# Shaping a minibinder against kynurenine formamidase

The target was kynurenine formamidase from Ardenticatena maritima, an enzyme of tryptophan breakdown.

Target sequence: MTMFDLSHPIEDAMPVYPGTPPVHVAQRATIEQDGFAEKSLSFTSHTGTHMDAPAHMVLNGQTLDQLPLETFVGRACVVDVAEDGALIQQSTLQSAADLIARADFVLLDSGWWRRWKQPDYYQAYPTLSPEAAEWLATFKLKGVGVDVASVDPINADTFRIHGILFAANFVIIENLTNLDRLPRGRLFGFAALPLPIRDADGAPVRALAWLDAPTMPLS

Starting binder, 67 residues: SLEERARRYSREELIEAVRRAKRKVKEAEDNGGSFDDFIRLAQDFFALARVARDRFGLDYIDIILSE

The two are predicted to dock like this:
């Protein structure tokens, strides 16, 4: 079995969405002084590689702890979208329609994950066109994963793309990394497991993919 | 549910239902409808579009372009 880690590390001074509190990872105890190591962690629910639940933006939407565990695991495909530039077109996704129809998750590789920790990571990142998001929403997916800070443009007046995807009852995984390692043109195993924080609108996840093992849904 | 009812529509009834649902989403957007209204209308549209694909292999884009 070959496994791929799709999450950015959570660390002090890591990138955060503009206007949110910084991440703090503090050493609280050391083996040398205390006989055990322990860290104190402070970050928002939408930190690093993370999952959005409908409760993020939908009034009375489901929270992560209300979703069955099967929501977070399934078969995925990855679609190359870098050639589209800032606005991912429906026609680019259409070419993968047969694969998407068999997937639980669609991962969009824009190449933007390579800009993690660069000053422009939160500026002008690619997003789905409304038409592309609408088209994805007509498939029976569990979710969509992106390698950018948000599915909506920075400084957008509305959260239109989030709205489309949540109307489809998808979870959204943001800030994925290492998408170039994933096989194209086939399904693979995928999981993005959030901590079961009570009433969570989102949570950081350890996102992973695997090959050469059962990829069938557990549900 | 709408999905359950739509599975009983004729092909032509389902095509027209998809067209109407898409128009309602667009009208809500054009008239400044609330985010909650947009979500509800979009849910109906996606449910109908999924049934059209499931039953007849129709992509909603082709349905809309043929209107």
């Amino acid at each position: 079995m070959t496994m791929f880690d799709l999450s950015h590390p959570i660390e002090d001074a890591m990138p955060v969405y503009p206007g949110t509190p910084p991440v703090h990872v503090a050493q609280r105890a050391t083996i040398e002084q205390d006989g055990f190591a322990e860290k104190s962690l402070s970050f928002t629910s939408h930190t690093g590689t993370h999952m959005d639940a409908p409760a993020h933006m939908v009034l009375n939407g489901q929270t992560l702890d209300q979703l069955p565990l099967e929501t977070f695991v399934g078969r995925a495909c990855v679609v190359d979208v870098a050639e589209d530039g800032a606005l991912i077109q429906q026609s680019t996704l259409q070419s993968a329609a047969d694969l998407i129809a068999r997937a639980d998750f669609v991962l969009l590789d824009s190449g933007w994950w390579r800009r993690w920790k660069q000053p422009d990571y939160y500026q002008a990142y690619p997003t789905l066109s409304p038409e592309a998001a609408e088209w994805l929403a007509t498939f029976k997916l569990k979710g969509v994963g992106v390698d950018v800070a948000s599915v909506d443009p920075i400084n957008a007046d509305t959260f239109r793309i989030h709205g489309i995807l949540f109307a489809a009852n998808f979870v959204i995984i943001e800030n994925l990394t290492n998408l170039d390692r994933l096989p194209r043109g086939r399904l693979f195993g995928f999981a993005a497991l959030p901590l079961p924080i009570r009433d969570a609108d989102g949570a950081p996840v350890r996102a992973l993919a695997w090959l050469d093992a059962p990829t069938m849904p557990l549900s | 549910s709408l999905e359950e009812r739509a599975r009983r529509y004729s092909r032509e009834e389902l095509i027209e239902a998809v067209r109407r649902a898409k128009r309602k989403v667009k009208e809500a957007e054009d008239n400044g409808g609330s985010f909650d209204d947009f979500i509800r209308l979009a849910q109906d549209f996606f449910a109908l579009a999924r049934v059209a694909r499931d039953r007849f292999g129709l992509d909603y884009i082709d349905i809309i372009l043929s209107e």

The site on the target centred on two helices, one bearing Glu134, Trp135, Ala137 and Thr138, the other Arg160, Gly163, Ile164, Ala167 and Ala168. Target loops at Met57 to Leu59 and Phe139 to Lys140 flanked them.

All structures and binding outcomes here were computed, and none was measured. Each round applied substitutions to the template, meaning the best design so far.

## The charged rim and the binder's third helix

Round 1 combined E3V and E29Q. Binder Glu3 had grazed target Lys140, and binder Glu29 had formed a salt bridge with target Arg160. Relative to the template, the pair was predicted to be detrimental to binding. Val3 had no lasting contact, while Gln29 hydrogen-bonded to target Arg160. Trading a charge pair for a neutral bond may have contributed.

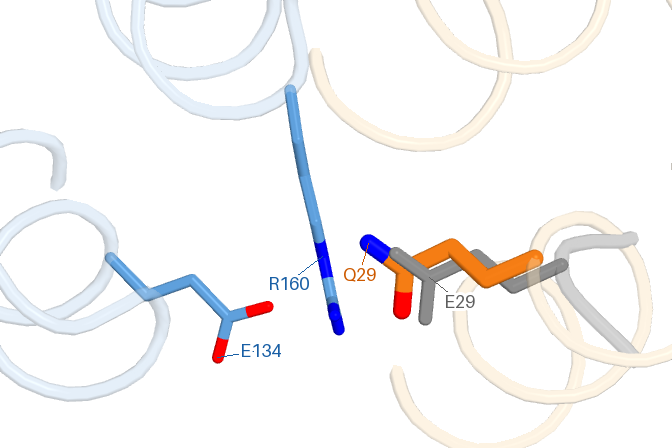
E29Q beside target Glu134 and Arg160, with the old side chain gray, the new one orange and target residues blue. Dashes in these pictures mark polar contacts in a single prediction; the description keeps to bonds found in a majority of the models.

Round 2 made I39A, R50Q, R53K and Y60K. Binder Ile39 had rested on target Val58, Gly163 and Ala167. The arginines had hydrogen-bonded to the target backbone, Arg50 at Ala137, Phe139 and Ala168, and Arg53 at Thr138. Binder Tyr60 had lain against target Glu134, Trp135 and Thr138. By prediction, the set left the binder holding far less tightly. No reliable pose emerged, so contacts could not explain the loss.

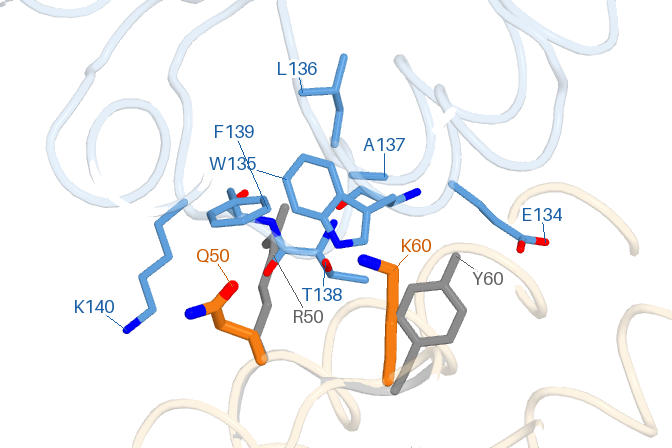
R50Q and Y60K near target Glu134 through Lys140, with the variant laid onto the template's pose.

Round 3 tried Q43N, L58N and S66A. Binder Gln43 had leaned on target Ala167, whereas binder Leu58 and Ser66 had no regular partners. With these applied, modelled binding was greatly reduced. Asn43 hydrogen-bonded to the backbone of target Ala167, and Asn58 to target Asp98, but binder Lys22 and Phe45 lost hold of target Glu134. The new bonds may have come with a poorer overall fit.

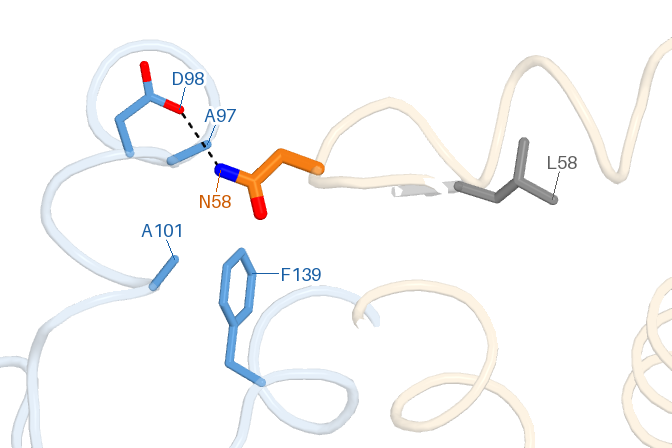
L58N near target Ala97, Asp98, Ala101 and Phe139, with the old binder laid onto the new pose.

## The patch around target Ala167

Round 4 paired F46E with I61V. Binder Phe46 had spanned both target helices, touching Glu134, Ala137, Ile164, Ala167 and Ala168, and binder Ile61 had met target Gln90 and Trp135. The mutant looked like a large step backward in the prediction. Glu46 hydrogen-bonded to the backbone of target Ala168 but covered less of the patch, and Val61 only brushed its partners. Burying a carboxylate among nonpolar groups was probably costly, since it must shed water with little compensation.

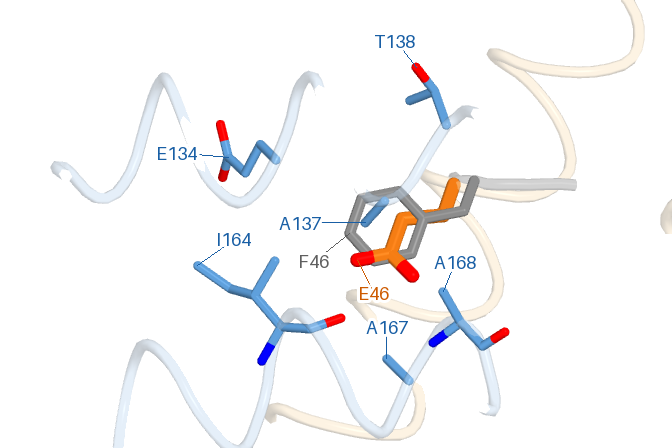
F46E among target Ala137, Ile164, Ala167 and Ala168.

Round 5 introduced Q43I and D54E, where the glutamine had touched target Ala167 and the aspartate had formed a salt bridge with target Lys140. Compared with the template, these were computed to be neutral for binding, and they were not kept. Ile43 and Glu54 preserved those same contacts, suggesting some latitude at both positions.

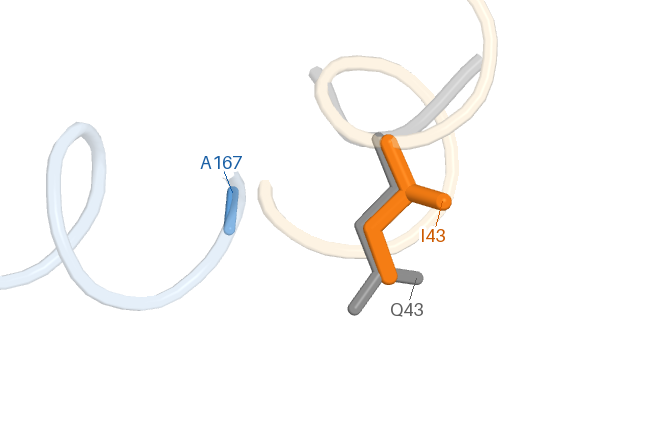
Q43I beside target Ala167.

Round 6 brought E3L, A42K and Q43N. Binder Glu3 had skimmed target Lys140, and binder Ala42 had just reached target Ala167, on which binder Gln43 rested. The trio was expected to leave the binder much more weakly bound. Its placement was too uncertain to assign contacts, although a long, charged lysine may have fitted this nonpolar patch poorly.

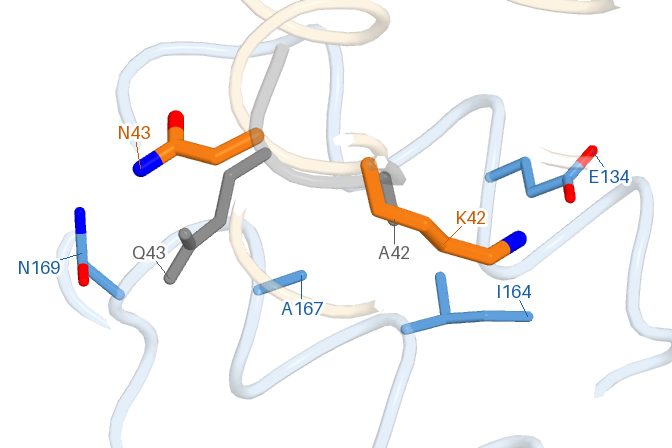
A42K and Q43N near target Glu134, Ile164, Ala167 and Asn169.

## The target backbone around Thr138

Round 7 made F46K and R50N. Binder Phe46 had covered the nonpolar patch, and binder Arg50 had bonded to the adjoining target backbone. With both applied, predicted binding fell sharply. Lys46 retained only target Ala137 and Ala168, Asn50 scarcely reached target Thr138, and binder Ala49 and Arg53 lost contacts with that threonine. Lysine probably could not replace the ring's broad face, and asparagine seemed too short to reach the backbone.

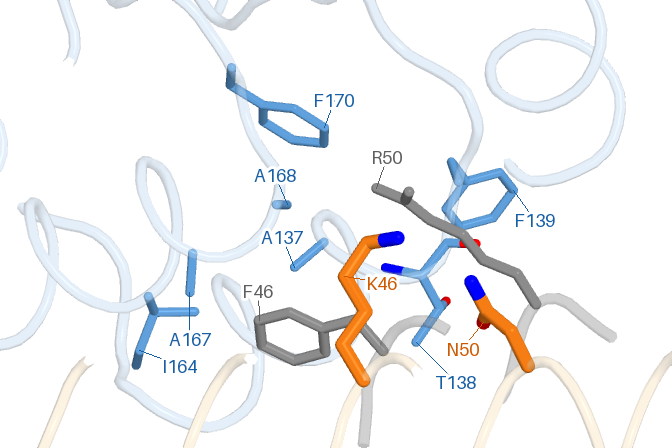
F46K and R50N near target Ala137, Thr138, Phe139 and Ala168.

Round 8 combined F45L, F46L and R50P. Binder Phe45 had lain against target Glu134, alongside binder Phe46 on the patch and binder Arg50 on the backbone. In the model, this mutant looked like a major setback. It had no dependable pose to interpret, though proline, lacking a backbone NH, could have disrupted the binder's third helix.

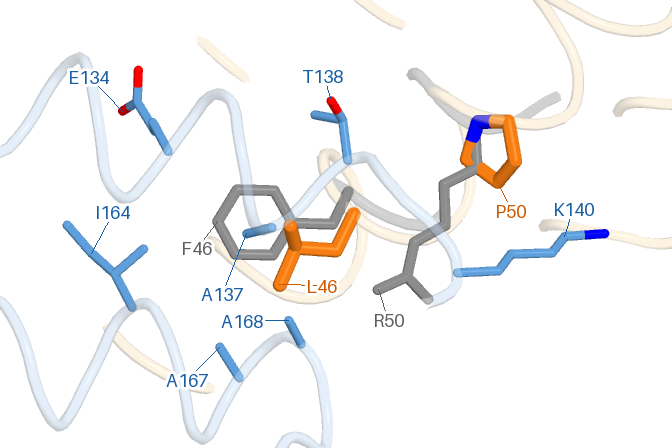
F46L and R50P near target Ala137, Thr138 and Ile164, with the variant laid onto the template's pose.

Round 9 tested K22A, Q43N and R50M. The lysine had formed a salt bridge with target Glu134, the glutamine had touched target Ala167, and the arginine had bonded to the target backbone. Relative to the template, the combination was predicted to be strongly detrimental. Its pose was unresolved, leaving the cause open, though neither alanine nor methionine could have supplied the former polar interactions.

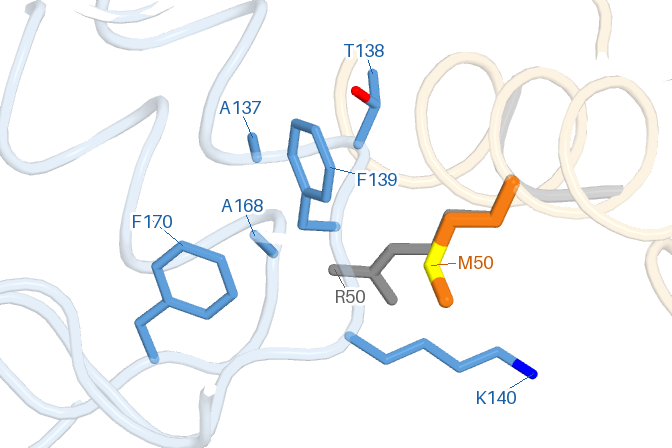
R50M near target Ala137 through Lys140, with the variant laid onto the template's pose.

## From the target's Met57 loop to Ile164

Round 10 paired F35L with D59V. Binder Phe35 had sat against target Met57 and Gly163, and binder Asp59 had hydrogen-bonded to target Trp135. As modelled, the pair left the binder gripping far less tightly. Leu35 kept only target Met57, and Val59 made glancing contacts. Binder Ile39, Ala49 and Arg50 also lost contacts, suggesting a wider loosening that new backbone bonds from binder Gln43 and Tyr60 did not offset.

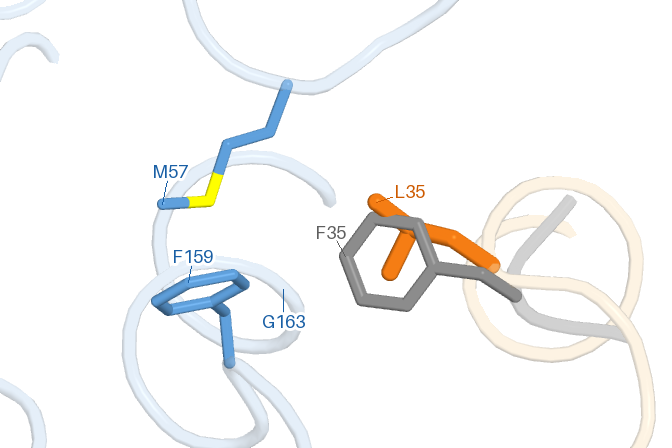
F35L beside target Met57, Phe159 and Gly163.

Round 11 tried D36M and F46G. Binder Asp36 had grazed target Leu59, while binder Phe46 had bridged the target helices. With these in place, computed binding was greatly reduced. Met36 settled against target Val58 and Leu59, but Gly46 made no lasting contact, and binder Arg50 lost backbone bonds. Removing the ring probably outweighed any gain at the loop.

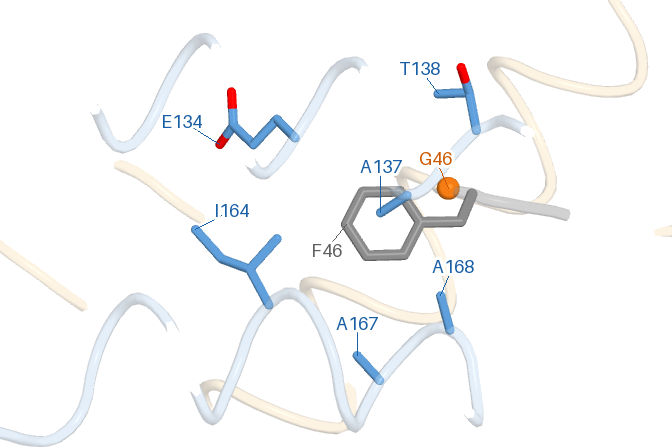
F46G opposite target Ala137, Ile164, Ala167 and Ala168.

Round 12 introduced Y9M, D36Q, F38W and A42L. Binder Tyr9 had no regular partner, and binder Phe38 had rested on target Gly163 and Ile164. Binder Asp36 and Ala42 had only brushed target Leu59 and Ala167, respectively. The mutant looked like an improvement in predicted binding and replaced the starting design as the template.

Gln36 hydrogen-bonded to the backbone of target Met57 and Leu59, Trp38 extended to target Arg160, and Leu42 nestled against target Ile164 and Ala167. Met9 stayed out of the interface. Larger side chains apparently filled unused space, outweighing losses elsewhere, but no substitution could be credited alone.

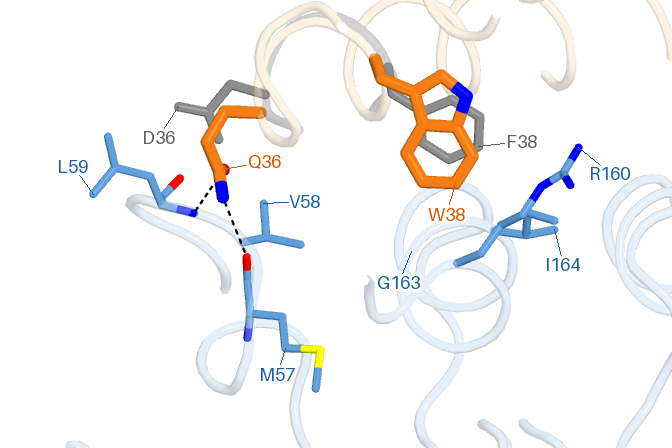
F38W and D36Q near target Met57 through Leu59, Arg160, Gly163 and Ile164.

## Between target Ala137 and Ala168

Round 13 made R7L, L42V, F46R and R50Q. Binder Arg7 had sat near the like charge of target Lys140, binder Leu42 and Phe46 had covered the patch, and binder Arg50 had bonded to the backbone of target Ala137 and Phe139. Against the new template, the set was predicted to be highly detrimental to binding. Val42 and Arg46 both lost target Ile164, Gln50 hardly reached target Thr138, and Leu7 had no stable partner. Although Arg46 found a backbone hydrogen bond, reduced nonpolar coverage was a plausible cause.

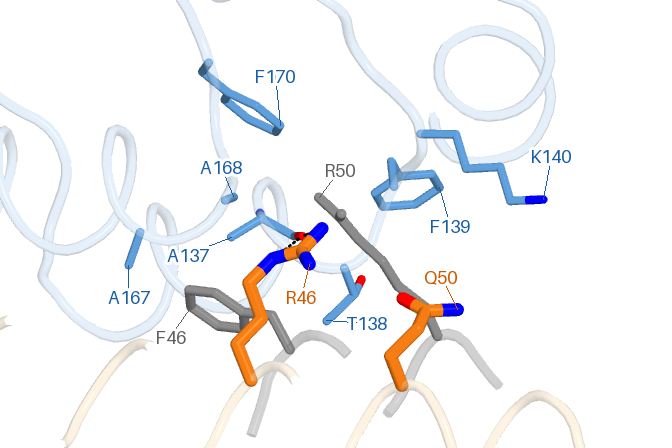
F46R and R50Q near target Ala137 through Lys140, Ala167 and Ala168.

Round 14 combined R7I, I39K, F46Y and R50Q. Binder Ile39 had touched target Val58, Gly163 and Ala167, and the other positions began as in the previous round. The changes were expected to leave the binder holding less tightly. Tyr46 kept part of the patch and bonded to the backbone of target Ile164. Lys39 lost target Gly163, Gln50 rested on target Thr138 without backbone bonds, and Ile7 had no lasting contact. Added polarity at binder positions 39 and 46 may have suited the surface poorly.

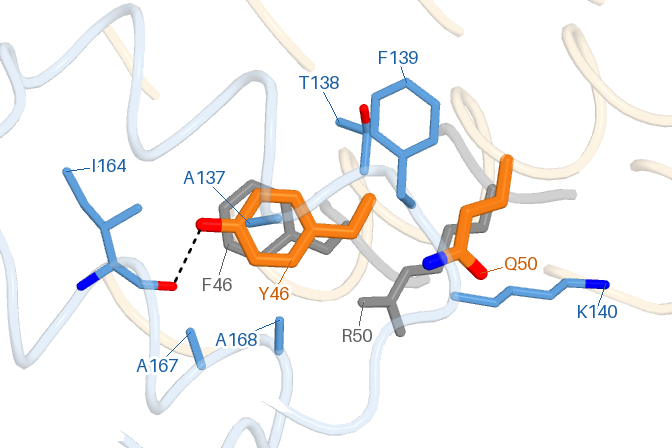
F46Y and R50Q near target Ala137, Thr138, Ile164 and Ala168.

## Around target Trp135 and Thr138

Round 15 tested I39V, R50Q and I61D. Binder Ile39 and Arg50 had the contacts just described, and binder Ile61 had by now only skimmed target Trp135. With these applied, predicted binding was enhanced, and the variant became the template.

Val39 kept target Val58 and Ala167, and Asp61 hydrogen-bonded to target Gln90 and Gln94. Gln50 preserved the backbone bonds to target Ala137 and Phe139. Binder Asp59 and Tyr60 regained hydrogen bonds, although binder Asp54 lost its salt bridge. R50Q had previously appeared only in losing combinations, so its fit probably depended on its neighbours, here including an intact binder Phe46. Its own contribution was not isolated.

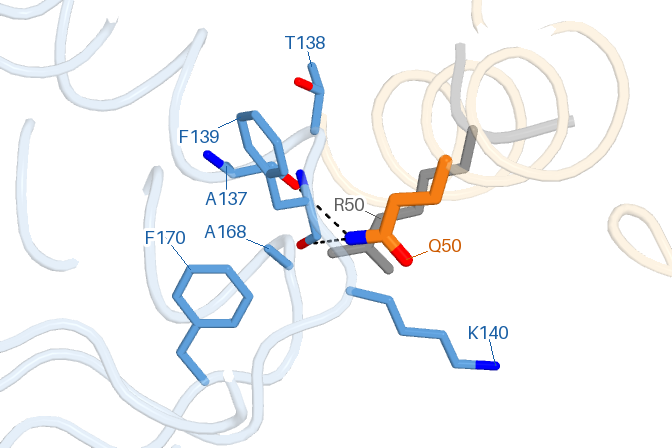
R50Q beside target Ala137 through Lys140, Ala168 and Phe170.

Round 16 paired K22R with Y60L. Binder Lys22 had formed a salt bridge with target Glu134, while binder Tyr60 had hydrogen-bonded to that glutamate and lain on target Trp135 and Thr138. The mutant looked like a step forward in the prediction and was kept. Arg22 maintained the bridge, and Leu60 fitted against the tyrosine's former partners. Target Glu134 also gained a salt bridge from binder Lys26 and packing from binder Phe45, which may explain the benefit.

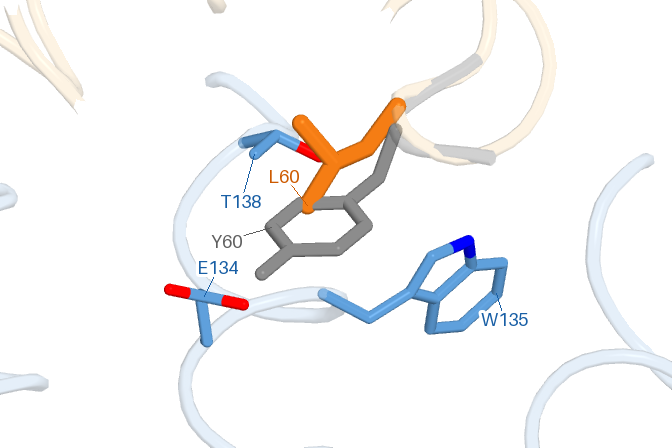
Y60L against target Glu134, Trp135 and Thr138.

## The whole interface

The round 16 design was the best overall, with a confidently modelled interface and predicted binding far better than at the start. It carried Y9M, K22R, D36Q, F38W, I39V, A42L, R50Q, Y60L and I61D.

Final binder: SLEERARRMSREELIEAVRRARRKVKEAEDNGGSFQDWVRLLQDFFALAQVARDRFGLDLDDIILSE

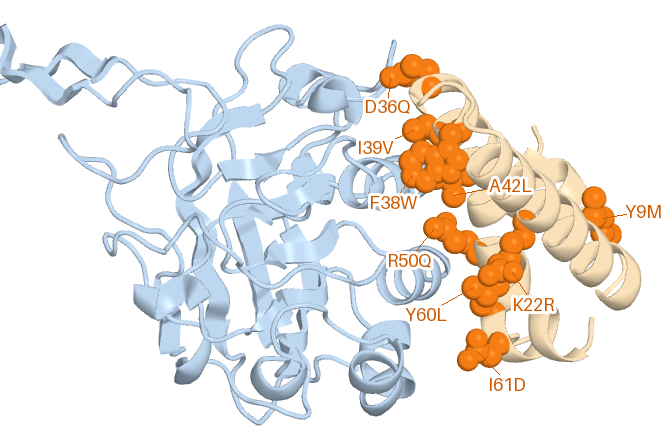
The final complex, with the target pale blue, the binder pale orange and side chains that differ from the start as orange spheres.

The predictions favored a nonpolar binder face centred on Phe46, with aromatic Phe35 and Trp38 and aliphatic Val39 and Leu42 covering the target's Gly163 to Ala168 surface. Binder Leu60 added packing at target Trp135. Around this core, they favored hydrogen-bonding side chains at binder positions 36, 50 and 53 to meet target backbone, and aspartates at 59 and 61 for target Trp135, Gln90 and Gln94. Complementary charges lined the rim, with binder Arg22 and Lys26 facing target Glu134 and binder Glu29 facing target Arg160.

The predictions disfavored every variant that replaced binder Phe46, put charge at binder positions 39 or 42, or placed asparagine at 43. Because substitutions always came in groups, these preferences were inferred from combinations, and the best supported was to keep the central phenylalanine.